Interviewer: The target is a CBS domain-containing protein from an Acidobacteriota bacterium.

Target sequence: MMDPASAAGGPAMRTPVSELMTRDVAVVTTDTEIHELERLFLEKKIHGTPVVDTDGRLVGVISQTDLLAWHFNNGIDGSGFYEAPEMPDPEGVRNLRVSDIRTATVGEVMTPLVHAIRETATAGEAAERMLRHRIHRLIVVDENLRVRGIVSAMDLLRLLPGVTVERRR

Starting minibinder: MTARELFAALLKLLIESDEGSYRVRKSNGYGYLTKEDLRRLQKAFETDDDDETIVNVVKEIMQ

Backbone model:
Amino acid sequence: MMDPASAAGGPAMRTPVSELMTRDVAVVTTDTEIHELERLFLEKKIHGTPVVDTDGRLVGVISQTDLLAWHFNNGIDGSGFYEAPEMPDPEGVRNLRVSDIRTATVGEVMTPLVHAIRETATAGEAAERMLRHRIHRLIVVDENLRVRGIVSAMDLLRLLPGVTVERRR
Amino acid sequence: MTARELFAALLKLLIESDEGSYRVRKSNGYGYLTKEDLRRLQKAFETDDDDETIVNVVKEIMQ
């Protein structure tokens, strides 16, 4: 009935994510300017961060990939394409190239679709969520959608035998 | 559905990412796991090695 893999991960996979998550999490608000965000990414050596509203509630995530995608979507439709077509439309089309990305806010660039999980959720539930959505990080929130931490697929691997999970109080 | 299948799938997810190494929390600080370390773990799970073998692989890469 039980195989070694089930025994190794059975009770351990019931561990609450709060025992595995990283608590020291940089967050930004929707009003944060993109240049400030880029500086934060460099200084903290991170590639993404949760976004909160003015009440501190999770409203999205923003990553370096989001910045690149936004830049390409809003910068590539410039003059280069107008020169290639036979009949450009210089006045009839207003691209939403809302100034360069350095003046944009996080709220304008972020992904408002958030993959979050509650502190009380289990490691097993976190793993299934990560695999279903093909993501390797989840934002951990409390009942009021306040960010409490980030749990990653790597954090879950610490449940393997021989890895010590530090307790946080 | 099994814990073993979940760990194998999580390892595949990490190996396929663009990250070259992963900063991990250990007993008294942080270390790094490379994709080679993750592939060793994945192979151990895929070859149905016993728990003792898997524990030894974990100990080697998490030191």

Designer: Nothing here is measured; every structure and every effect on binding is a computed prediction.

Interviewer: For the first trial, would the binder bind better or worse after R23Q/K26R?

Designer: Neither, predicted binding is similar. Binder R23, on the first strand, and K26, in a loop, have no lasting target contact to lose. The variant's placement is uncertain, and the start remains the working design.

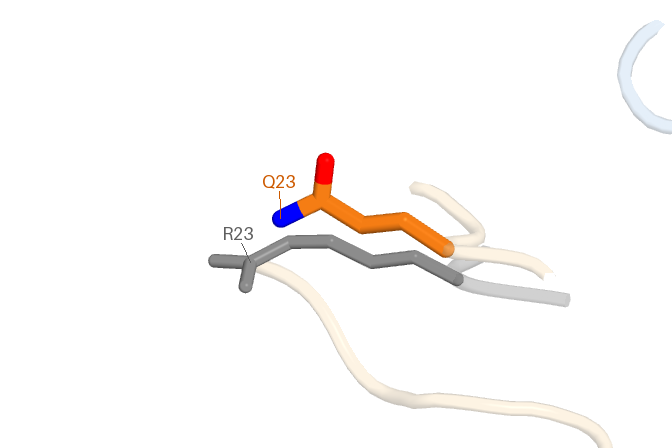
R23Q, with the old side chain gray and the new one orange; target residues, blue in these close-ups, are too distant to appear here. These views use one predicted model apiece and draw its polar contacts as dashes; the description keeps to bonds found in a majority of the models.

Interviewer: Would you expect A3D/L14D to help the binder engage the target?

Designer: No, it should hinder engagement. On the binder's first helix, A3 rests against target G9, and L14 against target H136, A153 and M154. No reliable pose emerges, perhaps because burying aspartates there strips water from their charges.

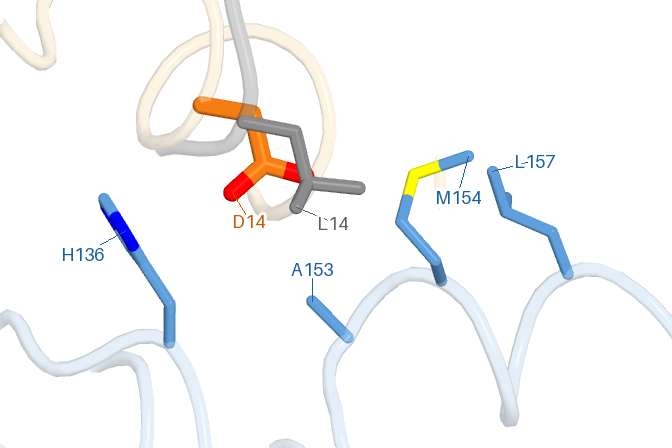
L14D beside target H136, A153, M154 and L157.

Interviewer: Tell me whether A3G/A9D/L10K leaves binding better or worse than in the working design.

Designer: Worse, by prediction, with no settled placement. Binder A9 touches target L131, and L10 nestles among target A127, L131 and L156. Charges probably suit this greasy surface poorly, while glycine at 3 may loosen the helix.

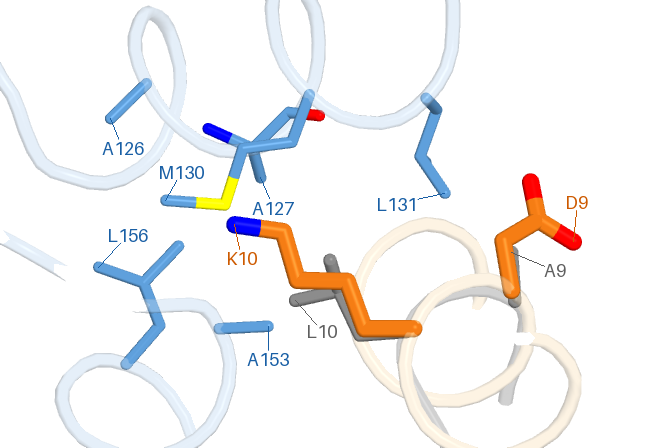
L10K and A9D laid onto the earlier pose, near target A127, M130, L131 and L156.

Interviewer: Would it bind better or worse after Y22F/V58Y?

Designer: Far better, the model predicts, so this becomes the working design. Binder position 22 keeps its contact with target M154 without the hydroxyl. On the third helix, V58 only grazes the target's loop, whereas the larger tyrosine lies against P161. The pose shifts: binder F7 gains target V163, D51 gains target T164, and L11 leaves target L157. A ring against proline is a plausible benefit, but the changes share the credit.

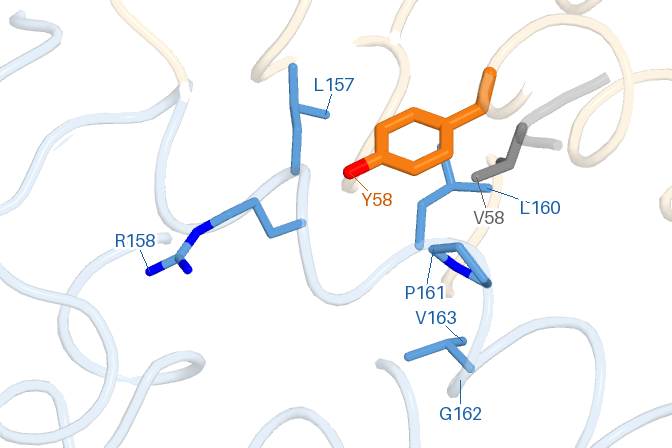
V58Y beside target L160, P161, G162 and V163.

Interviewer: Would you expect F7Y/L10Y to help?

Designer: No, it should hinder engagement greatly. Binder F7 sits among target M13, L157, L159, L160 and V163, and L10 fills the neighbouring patch. The tyrosine variant has no dependable pose. These oily sites may have little tolerance for hydroxyls or extra bulk.

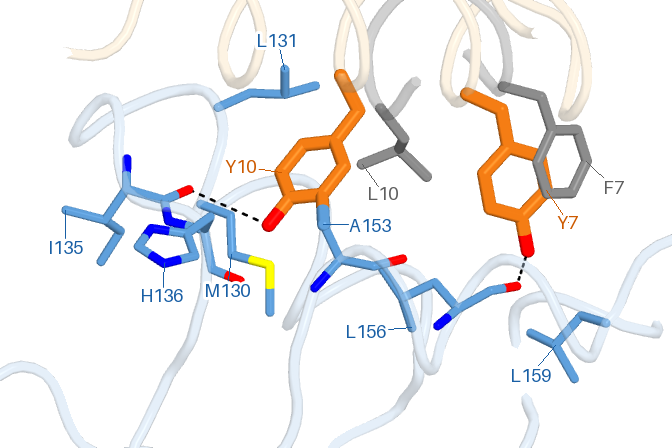
F7Y and L10Y near target M130, L131, A153, L156 and L159.

Interviewer: Does L6I/L13A/L38N leave binding better or worse?

Designer: Far worse in the prediction, and the binder's position becomes unclear. Binder L6 touches target M13 and A127, L13 covers target M130, L131 and R134, and L38, on the second helix, meets target M154. Isoleucine stays hydrophobic, but alanine and asparagine give up nonpolar surface, which may explain the loss.

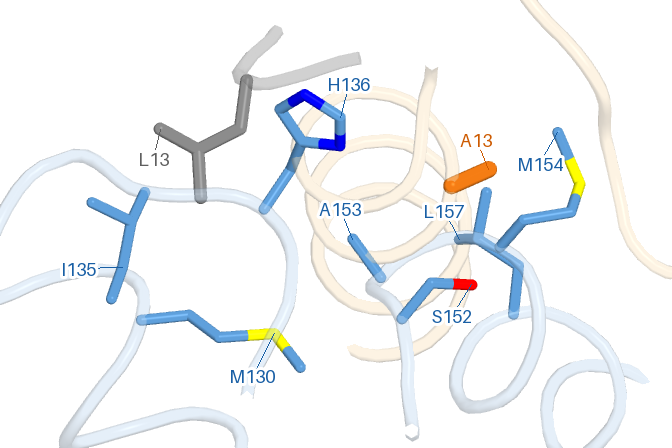
L13A laid onto the earlier pose, near target M130, I135 and H136.

Interviewer: Would it bind better or worse after L6E/L10I/Y58L?

Designer: Much worse, apparently; the model cannot place it with confidence. Glutamate brings charge to the site by target M13, isoleucine reshapes the side chain facing target L156, and leucine removes the ring on target P161. Any of these could contribute.

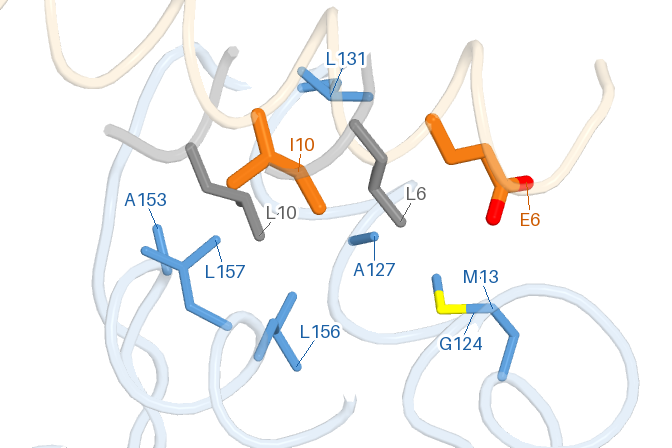
L10I and L6E near target M13, A127, L131 and L156.

Interviewer: Would you expect F7H/S17L/R25L to help?

Designer: No, it should hinder engagement severely. The binder adopts a different pose. Its H7 touches target L160 and P161, losing phenylalanine's hold on M13, L157, L159 and V163. Binder L17 adds target A153 to the loop's H136 contact. Position 25 leaves target R158 and trades a hydrogen bond to target M21's backbone for one between its own backbone and target T164's. I suspect the more polar ring at 7 costs more than these contacts repay.

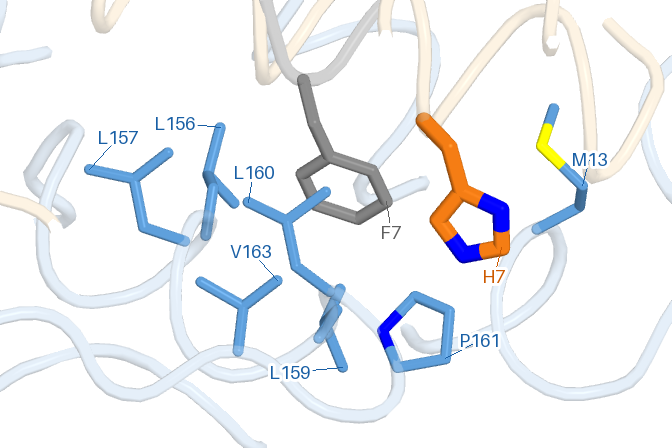
F7H near target M13, L157, L159, L160 and P161.

Interviewer: Tell me whether L10D/L14M/R25Y leaves binding better or worse.

Designer: Far worse, as computed, with no trustworthy pose. Aspartate at binder position 10 would face target L131 and L156, making buried charge a likely culprit. But flexible methionine also replaces the leucine on target A153 and M154, and tyrosine replaces the arginine bonded to target M21.

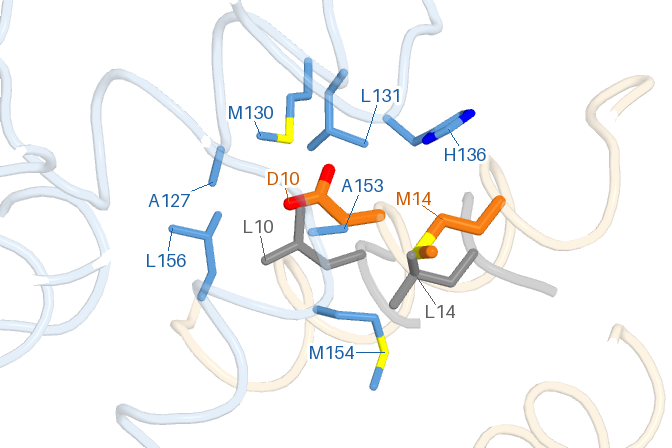
L10D and L14M near target L131, H136, A153, M154 and L156.

Interviewer: Would it bind better or worse after L10Q/R25Y?

Designer: Far worse, the model suggests. Binder Q10 stays in its site and hydrogen-bonds to target A127's backbone, but loses target L131, which binder M1 now touches. Binder L6 loses target A127, and Y25 finds no stable partner. A hydrogen bond may be poor payment for burying a polar amide.

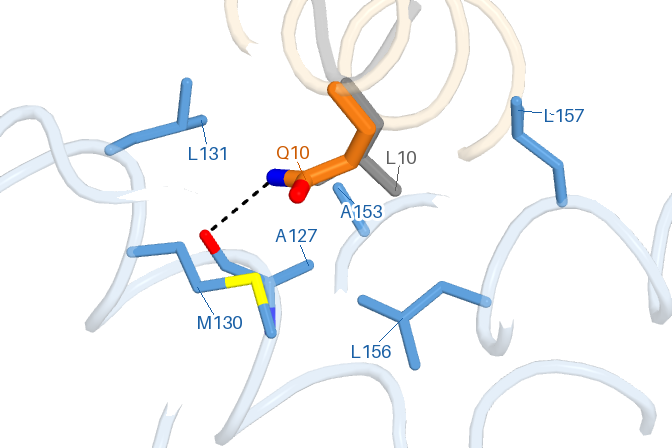
L10Q among target A127, L131, A153 and L156.

Interviewer: Would you expect L6I/S17A/K59N to help?

Designer: Yes, it should help, and all three changes enter the working design. Binder I6 keeps target M13 but releases A127, A17 only brushes target H136, and position 59 stays clear of the target. The changed residues' contacts don't explain the gain, though a new salt bridge from binder E16 to target R134 might. L6I's earlier poor showing may therefore owe more to its companions.

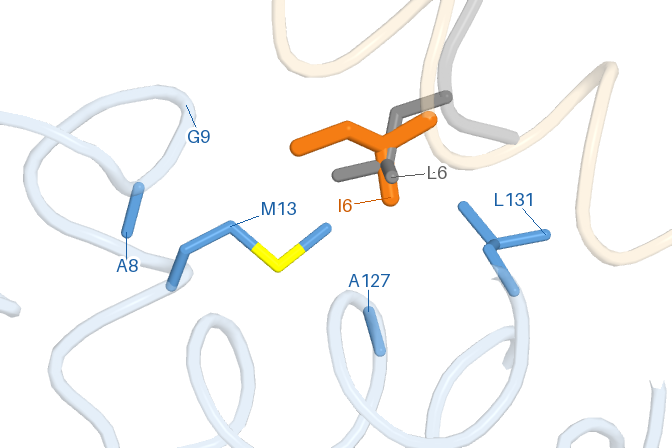
L6I near target G9, M13, A127 and L131.

Interviewer: Does L14F/D51V/Y58F leave binding better or worse?

Designer: Far worse, by prediction, and no clear pose forms. Phenylalanine at binder position 14 may crowd target H136, A153 and M154. The third helix also loses a carboxylate by target T164 and a hydroxyl from the ring on target P161, so the cause stays open.

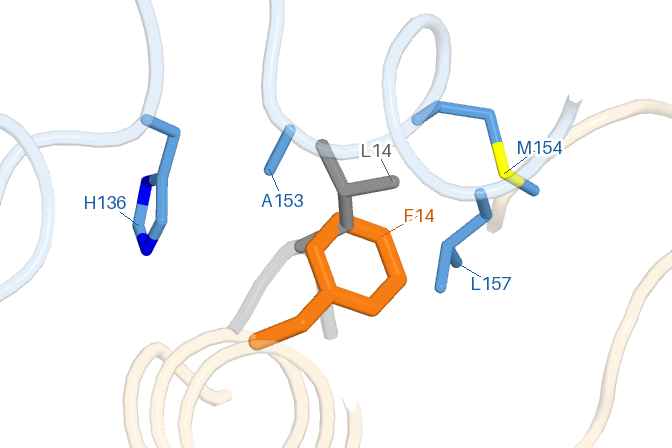
L14F beside target H136, A153, M154 and L157.

Interviewer: Would it bind better or worse after E19N/V55L?

Designer: Worse, according to the model. In the binder's loop, E19 hydrogen-bonds to target H136 and forms a salt bridge with target R137; neutral asparagine keeps only the hydrogen bond. Binder L55 adds target T164 to its P161 contact, and L41 and Y58 reach target L160. The lost charge pairing may outweigh that packing, or leucine may fit awkwardly.

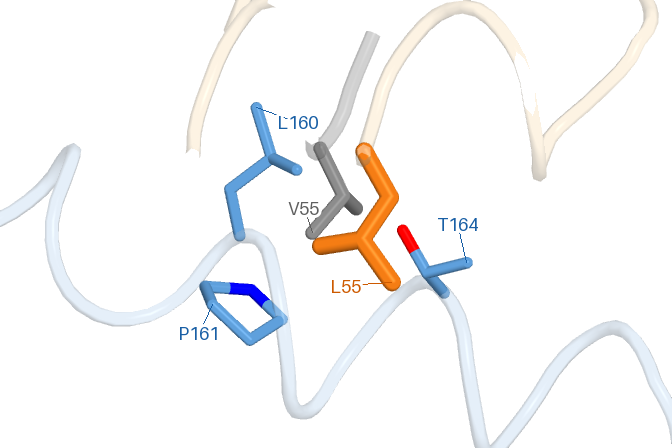
V55L beside target L160, P161 and T164.

Interviewer: Would you expect L10M/F22M/Y58L to help?

Designer: No, it should hinder engagement badly, and the placement is unresolved. The binder loses its rings against target H136 and P161, and the leucine among target A127, M130, L131, A153 and L156. All the replacements are hydrophobic, so shape probably matters too.

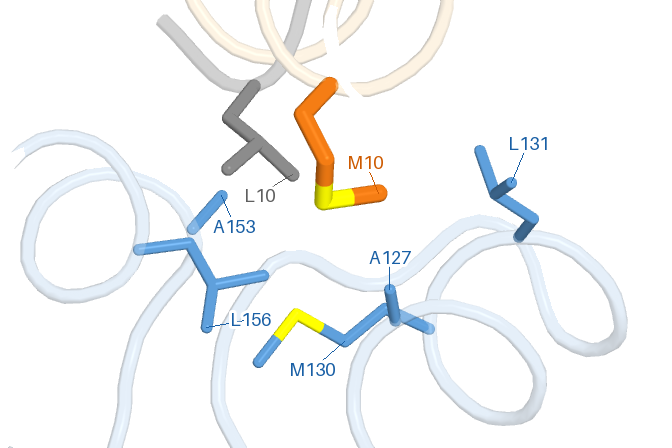
L10M among target A127, M130, L131, A153 and L156.

Interviewer: Tell me whether F7K/I54V leaves binding better or worse.

Designer: Far worse, the prediction says. Binder K7 lies along target L157, L159 and L160 and hydrogen-bonds to L159's backbone, but gives up M13 and V163. The shorter V54 scarcely reaches target L160, and binder F45 loses it, although Y58 gains target R158. Charge among leucines and thinner cover over L160 are both plausible costs.

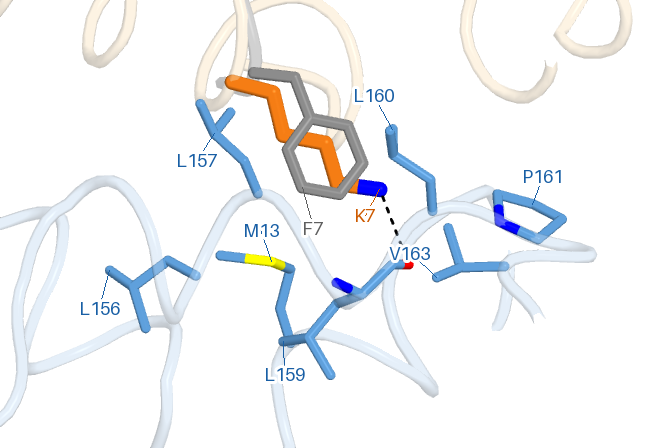
F7K near target M13, L157, L159, L160 and V163.

Interviewer: Would it bind better or worse after A3L/F7M/L13R?

Designer: Worse, it appears from the model. Binder L3 reaches target M13 and P161, while M7 keeps the target's leucines but loses M13 and V163. Binder R13 leaves target M130, I135 and H136 and sits near target R134, where like charges probably repel. Despite new contacts elsewhere, the third helix loses its packing on target L160 and P161.

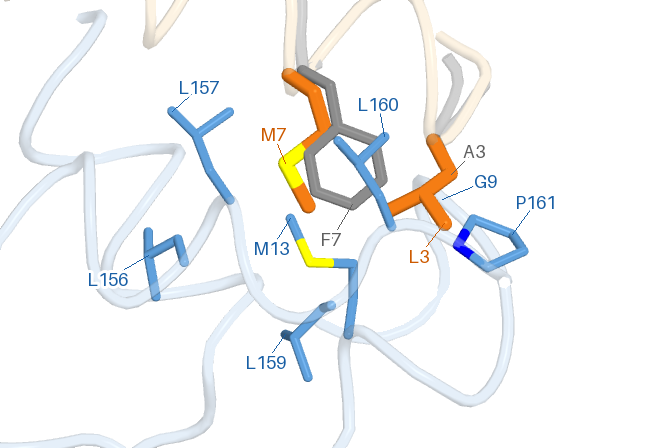
F7M and A3L near target G9, M13, L157, L160 and P161.

Interviewer: Would you expect F7A/R25E to help?

Designer: No, it should hinder engagement. Binder A7 retains only target L160. E25 removes a positive charge near target R158 but makes no lasting contact. The third helix again slips off target L160 and P161, with Y58 moving to V163. The ring at 7 may help anchor that arrangement.

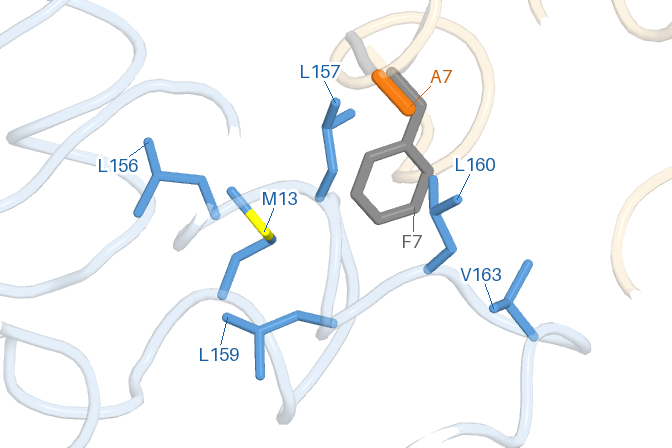
F7A near target M13, L157, L159, L160 and V163.

Interviewer: Does L33V/V55A leave binding better or worse?

Designer: Better, as modelled, so both changes join the working design. Binder V33, on the second strand, still touches target M154. A55 moves from target P161 to G162, binder D51 takes up P161, and Y58 shifts onto target L160 and V163. Smaller side chains may let the third helix settle against this loop, consistent with the poorer L55 variant, though neither change appears alone.

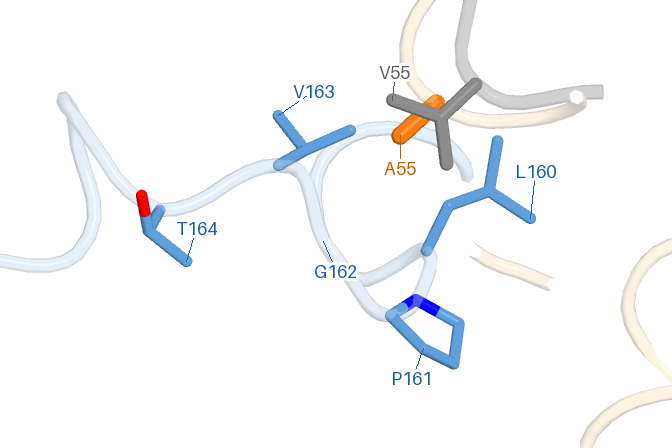
V55A beside target L160, P161, G162 and V163.

Interviewer: Would it bind better or worse after R25L/D49A?

Designer: Neither, it should be similar, so the working design stays. Binder L25 removes the like charge near target R158 but only skims target R168, and loop position 49 stays out of contact. That repulsion seems to matter little.

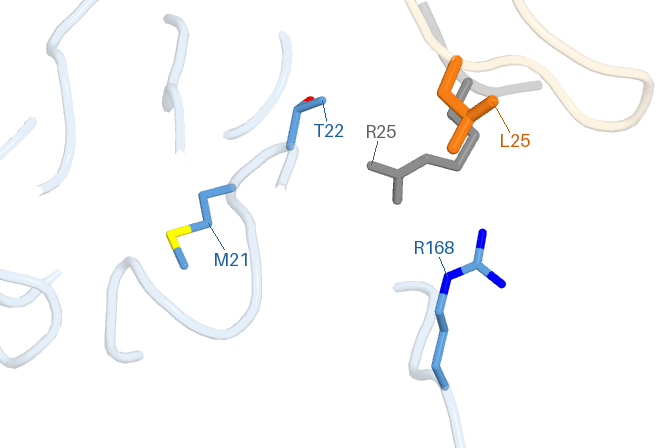
R25L near target M21, T22 and R168.

Interviewer: Which design comes out best overall?

Designer: The one carrying L6I/S17A/Y22F/L33V/V55A/V58Y/K59N. It is predicted to bind far better than the start, with a confidently modelled interface.

Final sequence: MTAREIFAALLKLLIEADEGSFRVRKSNGYGYVTKEDLRRLQKAFETDDDDETIANVYNEIMQ

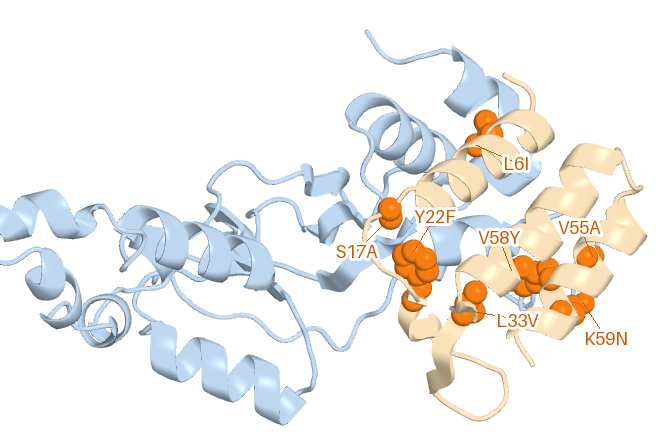
The final complex, with the target pale blue, the binder pale orange and side chains that differ from the start as orange spheres.

Interviewer: What does this target want from a binder?

Designer: The predictions favor a closely fitted hydrophobic face on the binder's first helix: F7 against target M13, L157, L159 and L160, L10 against target A127, M130, L131 and L156, and L13 and L14 around target H136. Binder I6 adds cover on target M13, F22 on H136, and V24 and V33 on M154.

At the edge, they favor acidic E19 paired with target R137. Along the target's loop from L160 to V163, they favor binder F45 and I54 over L160, a small residue at 55 and tyrosine at 58.

They disfavor charged or polar side chains on the hydrophobic face, and a positive charge at binder position 13 near target R134. Even conservative swaps at 7, 10, 14 and 58 appear only in poorer designs. Since every trial combines changes, these preferences are inferences rather than isolated effects.